Side-chain changes in a nanobody modelled against a cold-shock domain protein

The target is a CSD domain-containing protein from Micrococcales, possibly a single domain of it: MSASDKPPAADLATITTWLPEESHGVATTDTDRHEVWIFFPMLRGGLRTDQLYVGKRVHLTYEPTPDQDGYKWIGIEVTPLPR

The starting binder is a nanobody (VHH), numbered sequentially along its chain rather than by an antibody scheme: QVQLQESGGGLVQAGGSLRLSCAASERTISIYPYGWFRQGPGKEREFAAAIFPGLGRTYYADSVKGRFTISRDNDKNTVYLQMNSLKPDDTAVYYCAAVNLSSRSGYASEVSIWYWGQGTQVTVSS

Modelled complex:
Amino acid sequence: MSASDKPPAADLATITTWLPEESHGVATTDTDRHEVWIFFPMLRGGLRTDQLYVGKRVHLTYEPTPDQDGYKWIGIEVTPLPR
Amino acid sequence: QVQLQESGGGLVQAGGSLRLSCAASERTISIYPYGWFRQGPGKEREFAAAIFPGLGRTYYADSVKGRFTISRDNDKNTVYLQMNSLKPDDTAVYYCAAVNLSSRSGYASEVSIWYWGQGTQVTVSS
């Protein structure tokens, strides 16, 4: 099985940085504490940018990205938690 | 610090096509997210398309989905926006943008912000 067949990683996460004027930030995952860059087009499930703030809990899918300055993870889809 | 130069804008008839180019001054196309934003007359700047490093995932605004295609050429250090089926509402200045995914600051505006080109005008006549 090639690496291209692996599903993206998924986890619960907490928004740890949010820049409202830039509409992007960082979510930190629960399982491995990965710092994942996210931005507003990744929001799904009715999640809007005005609902994001530091401490907000979300679910996200994410994948590794080439690392030049310490970031290794980038988001794919960010969704609200179930009710 | 990356510098971005857009080209390929111009006047085109409705239904026509244009391809915009964004040349980056550094080899960052493969490691930073890149995007195209646009600002129409009297409107706020809005997102159009983005392409991400690694697998090259793409994101599009609903208003352009199916008509615009973002792509990249890592060897030429260039990002493209192919615009098909153009409409008068697509008239705007189109900006190339990139995000340096280095450390984030919750208080300083210059780290991990969008870097912008100077823009290229696209005018779609009816």

The site centres on the target's strand residues W37, F39 and I74 and the helical turn F40–M42, with H24 to one side and E63 and I76 to the other. The binder meets it with all three CDRs and with framework residue F47. Binding was never measured, and every structure and effect described here comes from a structure prediction model. Each mutant is compared with the reference, the best design up to that point.

When introduced into the starting binder, P53→K + G54→V + R57→G is predicted to impair binding. All three lie in CDR2, where P53 and G54 lightly touch the target around P66, and R57 forms a salt bridge with target E63 and rests on I76. Glycine can do neither, but the mutant has no reliable pose, so the cause remains uncertain.

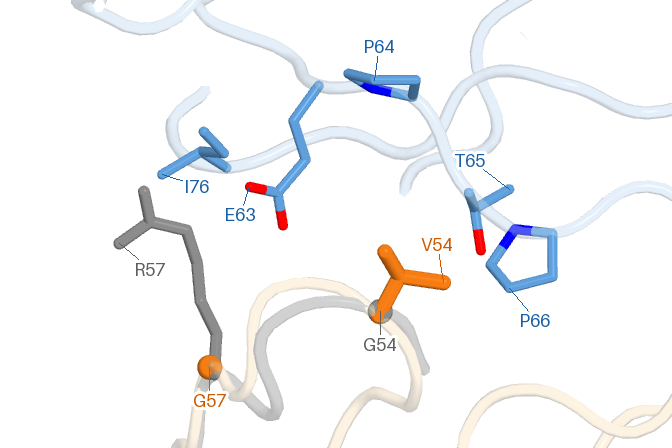
G54→V and R57→G laid onto the earlier pose near target E63, P66 and I76, with old side chains gray, new ones orange and target residues blue. Dashes in these pictures mark polar contacts in a single prediction; some don't hold up in repeat predictions, and the text doesn't count them.

The predicted affinity of G54→H + V99→Y + I113→Y is far lower than that of the reference. Rings replace the CDR2 glycine beside target P66 and two aliphatic CDR3 residues, V99 against target W37 and I113 against target E22. Crowding is plausible, although the model cannot place this mutant with confidence.

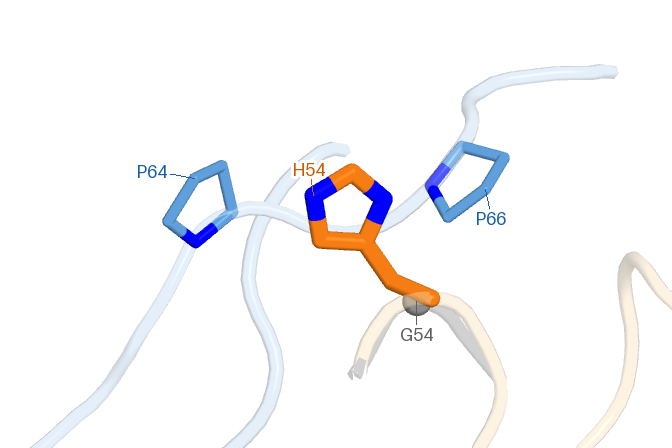
G54→H laid onto the earlier pose beside target P64 and P66.

If the binder carries R57→Y + Y59→D + R104→M, it is expected to bind much less strongly. In the reference, Y59 of CDR2 covers target F39, P41 and M42 and hydrogen bonds to the backbone of I76, while R104 of CDR3 has no lasting contact. Aspartate would bring charge to a nonpolar patch, and tyrosine cannot keep the salt bridge of R57. No dependable pose is available to test either explanation.

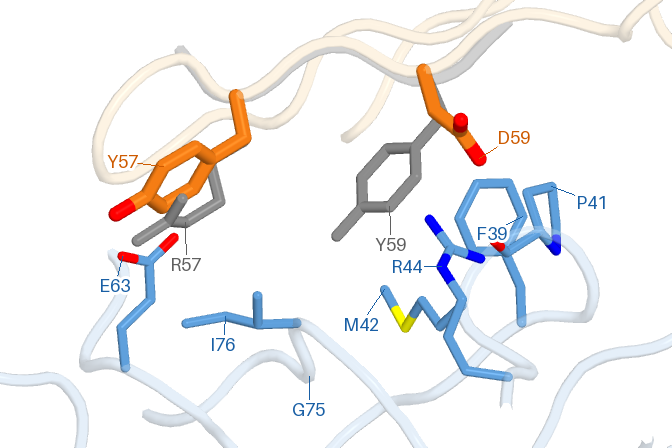
Y59→D and R57→Y laid onto the earlier pose near target F39, P41, M42, E63 and I76.

With F52→E + Y59→P + S102→N, the modelled complex forms far less readily. F52 of CDR2 sits against target W37, F39, M42 and I74, an unpromising environment for a carboxylate, and proline removes the ring and hydroxyl of Y59. S102 of CDR3 only grazes target D69. The pose is again uncertain, but the loss of the aromatic residues seems the likelier cause.

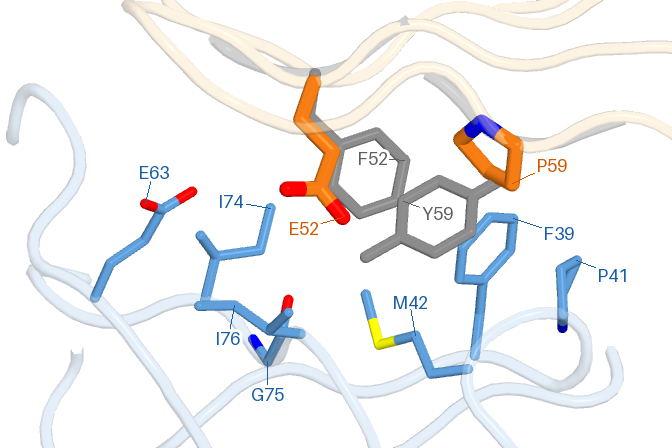
Y59→P and F52→E laid onto the earlier pose near target F39, P41, M42 and I74.

For I31→T + R104→S + I113→K, the predicted verdict is a roughly equivalent binder. Threonine in CDR1 gives up the contact of I31 with target P66 and Q68. In CDR3, S104 brushes target D69 and K113 lies against target E22 as isoleucine did, while binder Y59 gains a hydrogen bond to the backbone of target G75. These positions appear tolerant, and the starting binder remains the reference.

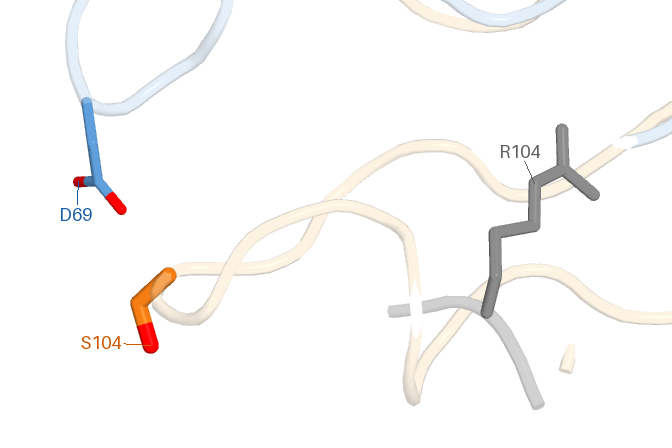
R104→S near target D69, with the old binder laid onto the new pose.

Introducing L55→N + V99→I + S112→A improves predicted binding. In CDR2, N55 hydrogen bonds to target E63, which leucine hardly reached. In CDR3, I99 stays on target W37 with a slightly larger side chain, and position 112 exchanges a backbone hydrogen bond to target H24 for a light touch on W37. The pose also shifts: binder V111 settles on target L19 and H24, and Y59 bonds to the backbone of target G75, while binder I31, P33 and I113 leave target P66, W37 and E22, respectively. The gain cannot be assigned to one change, and all three enter the new reference.

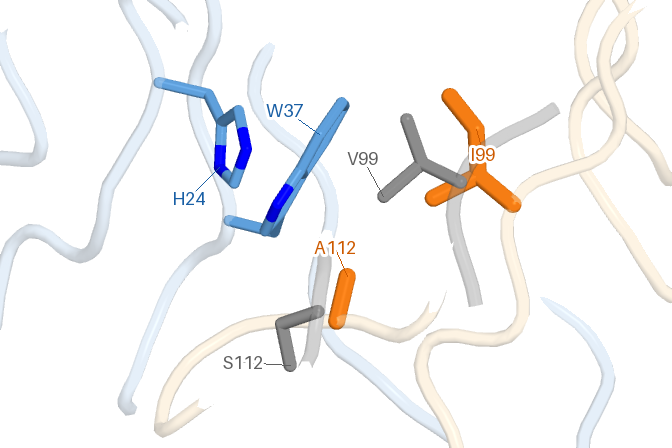
S112→A and V99→I beside target H24 and W37.

The F52→M + W114→F mutant has a far higher computed affinity than the reference. M52 of CDR2 retains target F39 and I74 but not W37 or M42. F114 of CDR3 still lies on target H24, without the hydrogen bond that tryptophan made. Contacts are lost, so they do not explain the gain; a flexible methionine and a smaller ring may simply fit better. Both changes are carried forward.

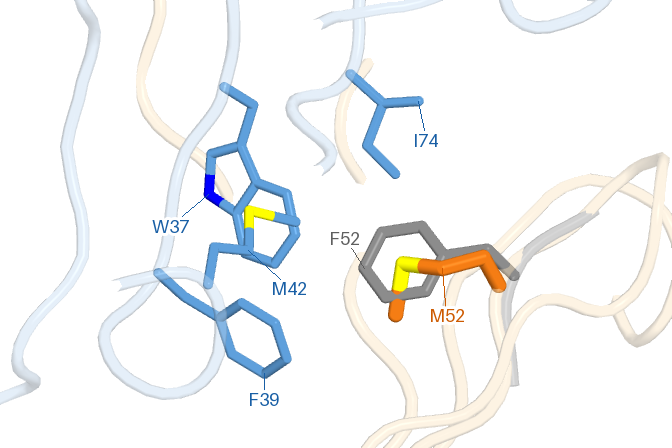
F52→M among target W37, F39, M42 and I74.

A binder bearing R57→A + I99→L + F114→I is predicted to bind less strongly. A57 reaches neither target E63 nor I76, and I114 no longer holds target H24. L99 stays on target W37, which binder M52 now also meets. The shortened side chain at 57 and the missing ring at 114 are the probable costs.

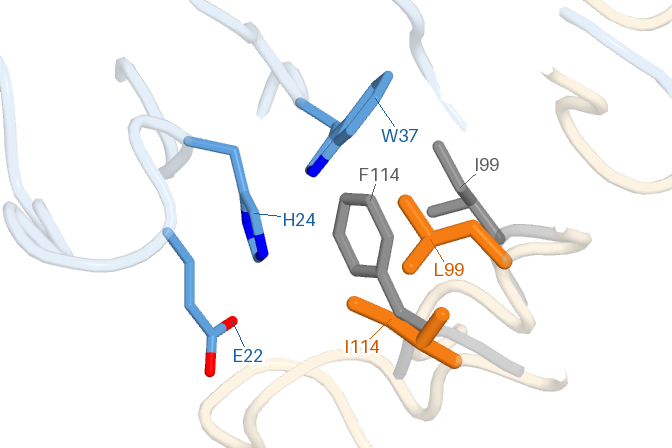
F114→I and I99→L near target E22, H24 and W37.

After G54→P + N55→R + S109→T, the complex is expected to form more readily. Where glycine made no stable contact, P54 fits against target S4, E63, T65 and P66, and it may also stiffen CDR2. R55 turns the hydrogen bond with target E63 into a salt bridge and reaches the backbone of S4 and K6, engaging the target's N-terminal segment. T109 of CDR3 only skims target T17, and binder M52 regains target W37. The CDR2 pair probably matters most, and the whole mutant becomes the reference.

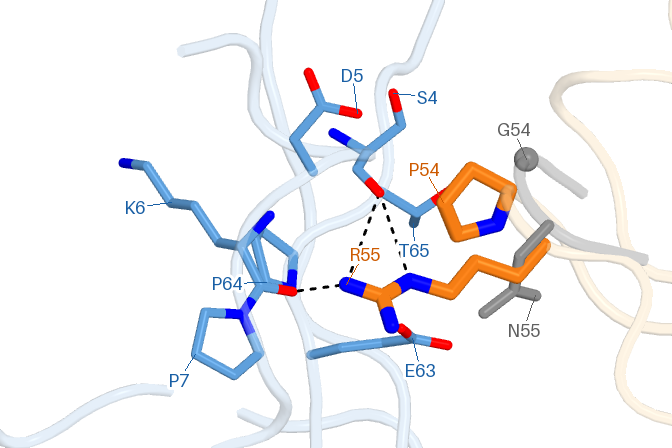
N55→R and G54→P near target S4, K6, E63 and T65.

The model judges S102→L + S103→G + E110→R, all in CDR3, an about equivalent binder. Leucine forfeits the hydrogen bond of S102 to target D67, and L102 and G103 graze target K72. Position 110 moves its slight contact from target V26 to L19. Binder L101 gains a backbone hydrogen bond to target K72 and V111 reaches target V26, while A112 leaves target W37. These exchanges seem to cancel, and the reference stands.

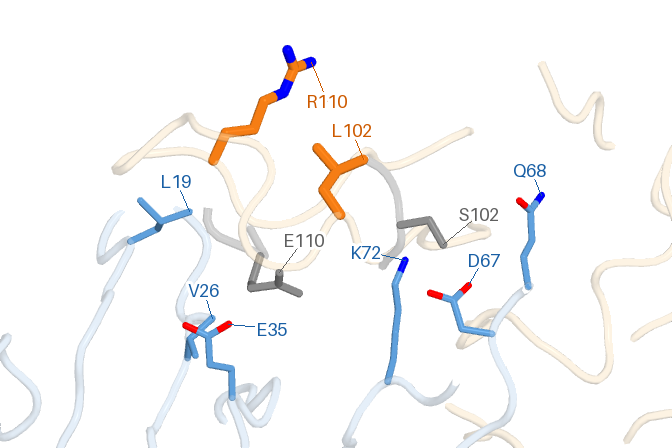
S102→L and E110→R near target L19, V26, D67 and K72.

Placed in the reference, R57→Q + Y59→I weakens predicted binding. Neutral Q57 scarcely meets target E63 and leaves I76. I59 keeps target P41 but loses M42 and the hydrogen bond to the backbone of I76. Nearby, binder M52, P53 and R55 lose their hold on target W37, T65 and S4, respectively. CDR2 appears to loosen, and new contacts of binder F37 with target F40 and binder I99 with target F39 do not make up for it.

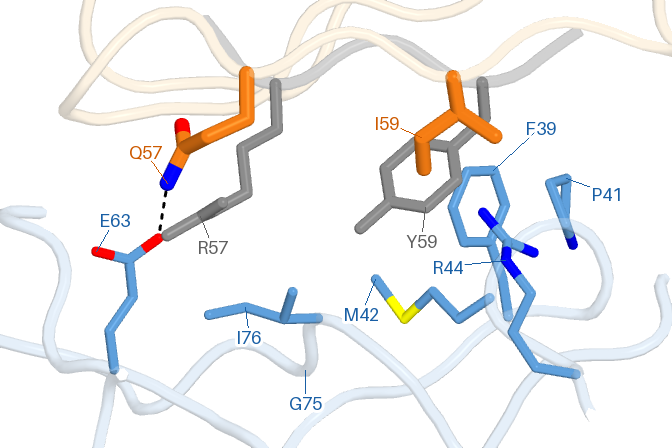
Y59→I and R57→Q near target P41, M42, E63 and I76.

Computed affinity is much lower for P53→N + Y59→G than for the reference. P53 lies against target T65 and I74, whereas asparagine offers only a hydrogen bond to T65. G59 retains a trace of contact with target P41 and nothing else of the tyrosine's role. Binder M52 also leaves target W37, and P54 leaves target S4. A new polar contact apparently cannot replace so much close packing.

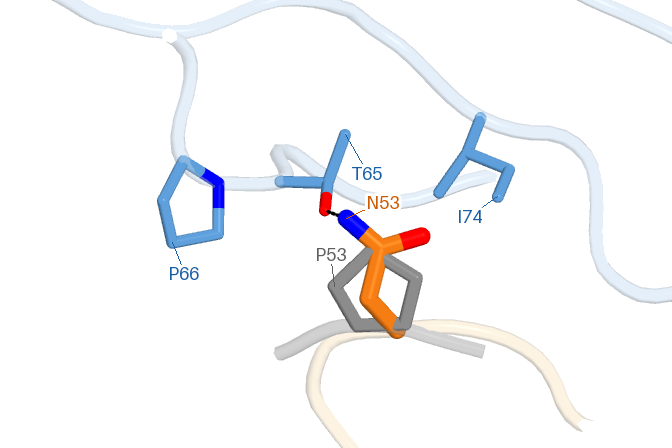
P53→N beside target T65, P66 and I74.

If changed by P53→E + L101→F + Y107→V, the binder is predicted to hold the target far less strongly. E53 makes only glancing contact with target E63, T65 and I74, and binder P54 loses target S4. In CDR3, F101 keeps target W37 and adds packing and a backbone hydrogen bond with K72, while position 107 has no persistent contact before or after. Suspicion falls on E53, which removes the proline and sets a negative charge near target E63.

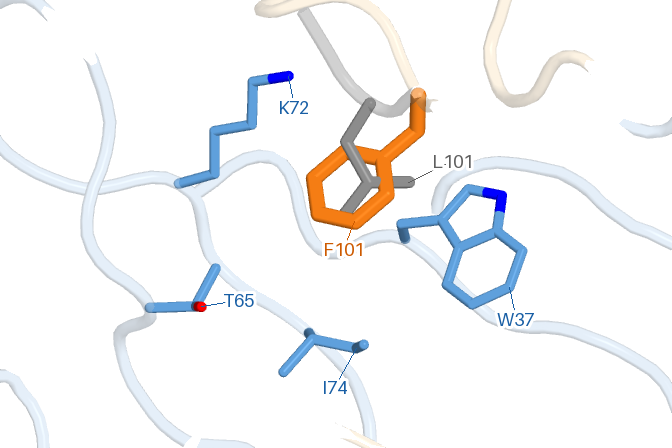
L101→F among target W37, T65, K72 and I74.

With I31→N + R55→L + L101→F, the modelled complex forms about as readily as that of the reference. N31 loses target Q68. L55 gives up the salt bridge to target E63 and the bonds to the backbone of S4 and K6, and binder P54 leaves S4. F101, however, spreads over target W37, K72 and I74 and bonds through its backbone to K72, while binder I99 gains target F39 and S105 bonds to target E35. These gains may offset the losses. The mutant is not retained, but it suggests that F101 was not the main fault in the preceding one.

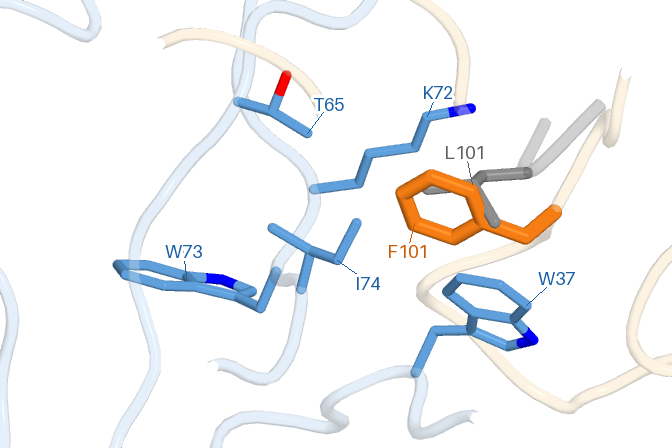
L101→F near target W37, K72 and I74.

The prediction for P53→G + R55→G + I99→F is a greatly impaired binder. The glycines keep only faint contact with target I74 and S4, so the packing of P53 and the polar bonds of R55 disappear, and binder P54 leaves target E63. F99 reaches target F39 as well as W37. A more flexible CDR2 is a likely cause, though the bulk of F99 may contribute.

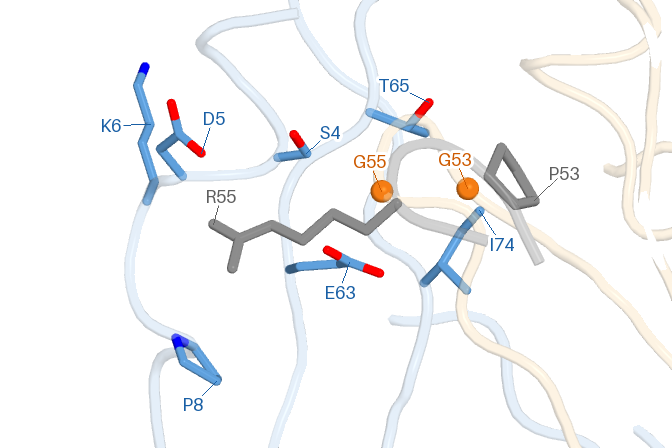
R55→G and P53→G near target S4, K6, E63, T65 and I74.

When introduced into the reference, P33→L + V111→T impairs predicted binding. L33 of CDR1 adds target F39 to the proline's contact with W37. V111 of CDR3 rests on target T17, L19 and H24, but the similarly sized, more polar threonine only brushes L19. Binder M52, P53 and P54 also slip from target W37, T65 and S4, respectively. Either the hydroxyl at 111 or displacement by the larger leucine could be responsible.

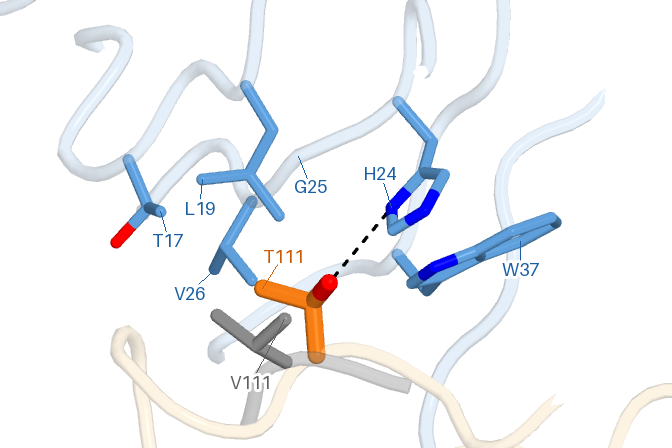
V111→T near target T17, L19 and H24.

The affinity expected for Y59→M + E110→K + V111→H is far below that of the reference. M59 covers target F39, P41 and M42 but lacks the hydroxyl to bond to the backbone of I76. H111 keeps only target L19, and K110 lightly touches target T17 and L19 instead of V26. Binder M52 loses target I74, and P54 and R55 lose target S4, although L101 gains a backbone bond to target K72. Nonpolar cover at 59 may be insufficient, and histidine may fit poorly at 111.

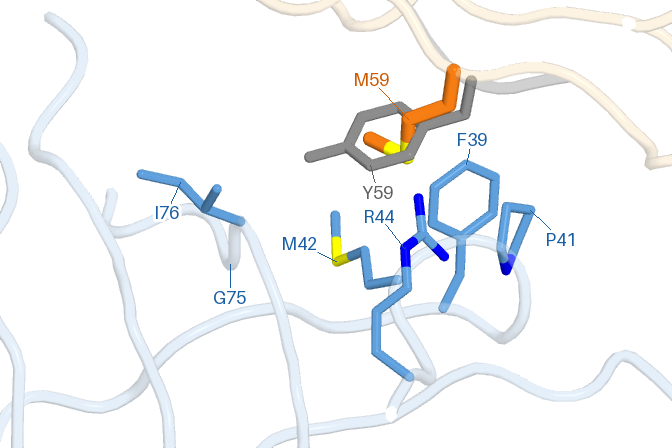
Y59→M near target F39, P41, M42 and I76.

Carrying P54→V + R57→F + L101→F, the binder is predicted to bind about as strongly as the reference. V54 meets target A3, S4 and T65 but not E63 or P66. F57 loses the salt bridge yet still lies along target E63 and I76. F101 contacts target W37, T65, K72 and I74, again with its backbone bond to K72. Binder P33 moves from target W37 to I74 and R55 gains packing with target P8 and E63, while M52 and P53 lose target W37 and T65. Packing seems able to substitute for the charge at 57 in this setting, and the reference is unchanged.

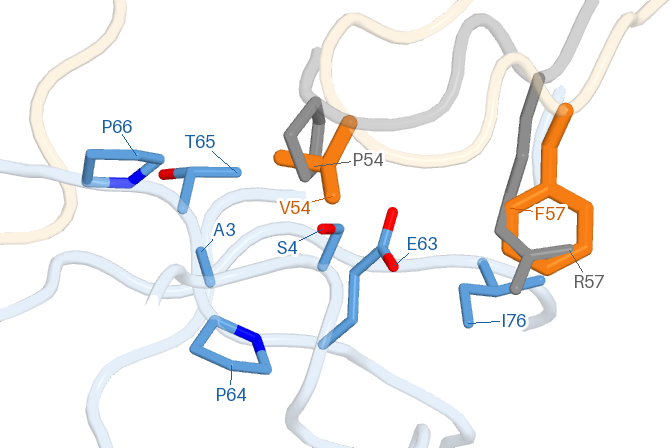
P54→V and R57→F near target A3, S4, E63, T65 and I76.

The best design overall combines F52→M + G54→P + L55→R + V99→I + S109→T + S112→A + W114→F. It is predicted to bind far better than the starting nanobody, with a confidently modelled interface.

Its sequence is: QVQLQESGGGLVQAGGSLRLSCAASERTISIYPYGWFRQGPGKEREFAAAIMPPRGRTYYADSVKGRFTISRDNDKNTVYLQMNSLKPDDTAVYYCAAINLSSRSGYATEVAIFYWGQGTQVTVSS

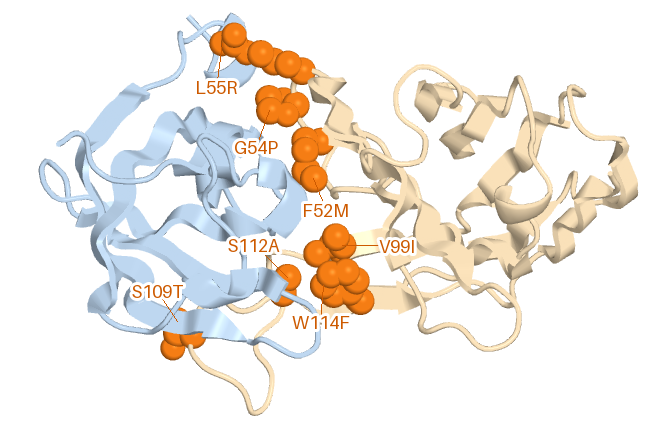
The final complex, with the target pale blue, the binder pale orange and side chains that differ from the start as orange spheres.

The predictions favor a binder that covers target W37, F39 and I74 with moderately sized nonpolar side chains, chiefly M52 and I99, supported by P33, L101 and A112, with framework F47 on target F39–P41. They favor tyrosine at binder position 59, where it both covers target P41 and M42 and bonds to the backbone of I76, and proline at 53, against target T65 and I74. Every mutant replacing either fares worse, although always alongside other changes. Around target E63, the preferred arrangement is P54 with arginines at 55 and 57, yet V54 and the loss of either arginine are tolerated in mutants that also carry F101. On the opposite flank, the model prefers valine at 111 against target T17, L19 and H24, and phenylalanine at 114 against H24. Binder positions 31, 102–104 and 113 appear permissive. The changes to avoid, on these predictions, are acidic residues at 52, 53 or 59, glycine in place of CDR2 contact residues, short side chains at 57, aromatic rings at 99 and polar residues at 111.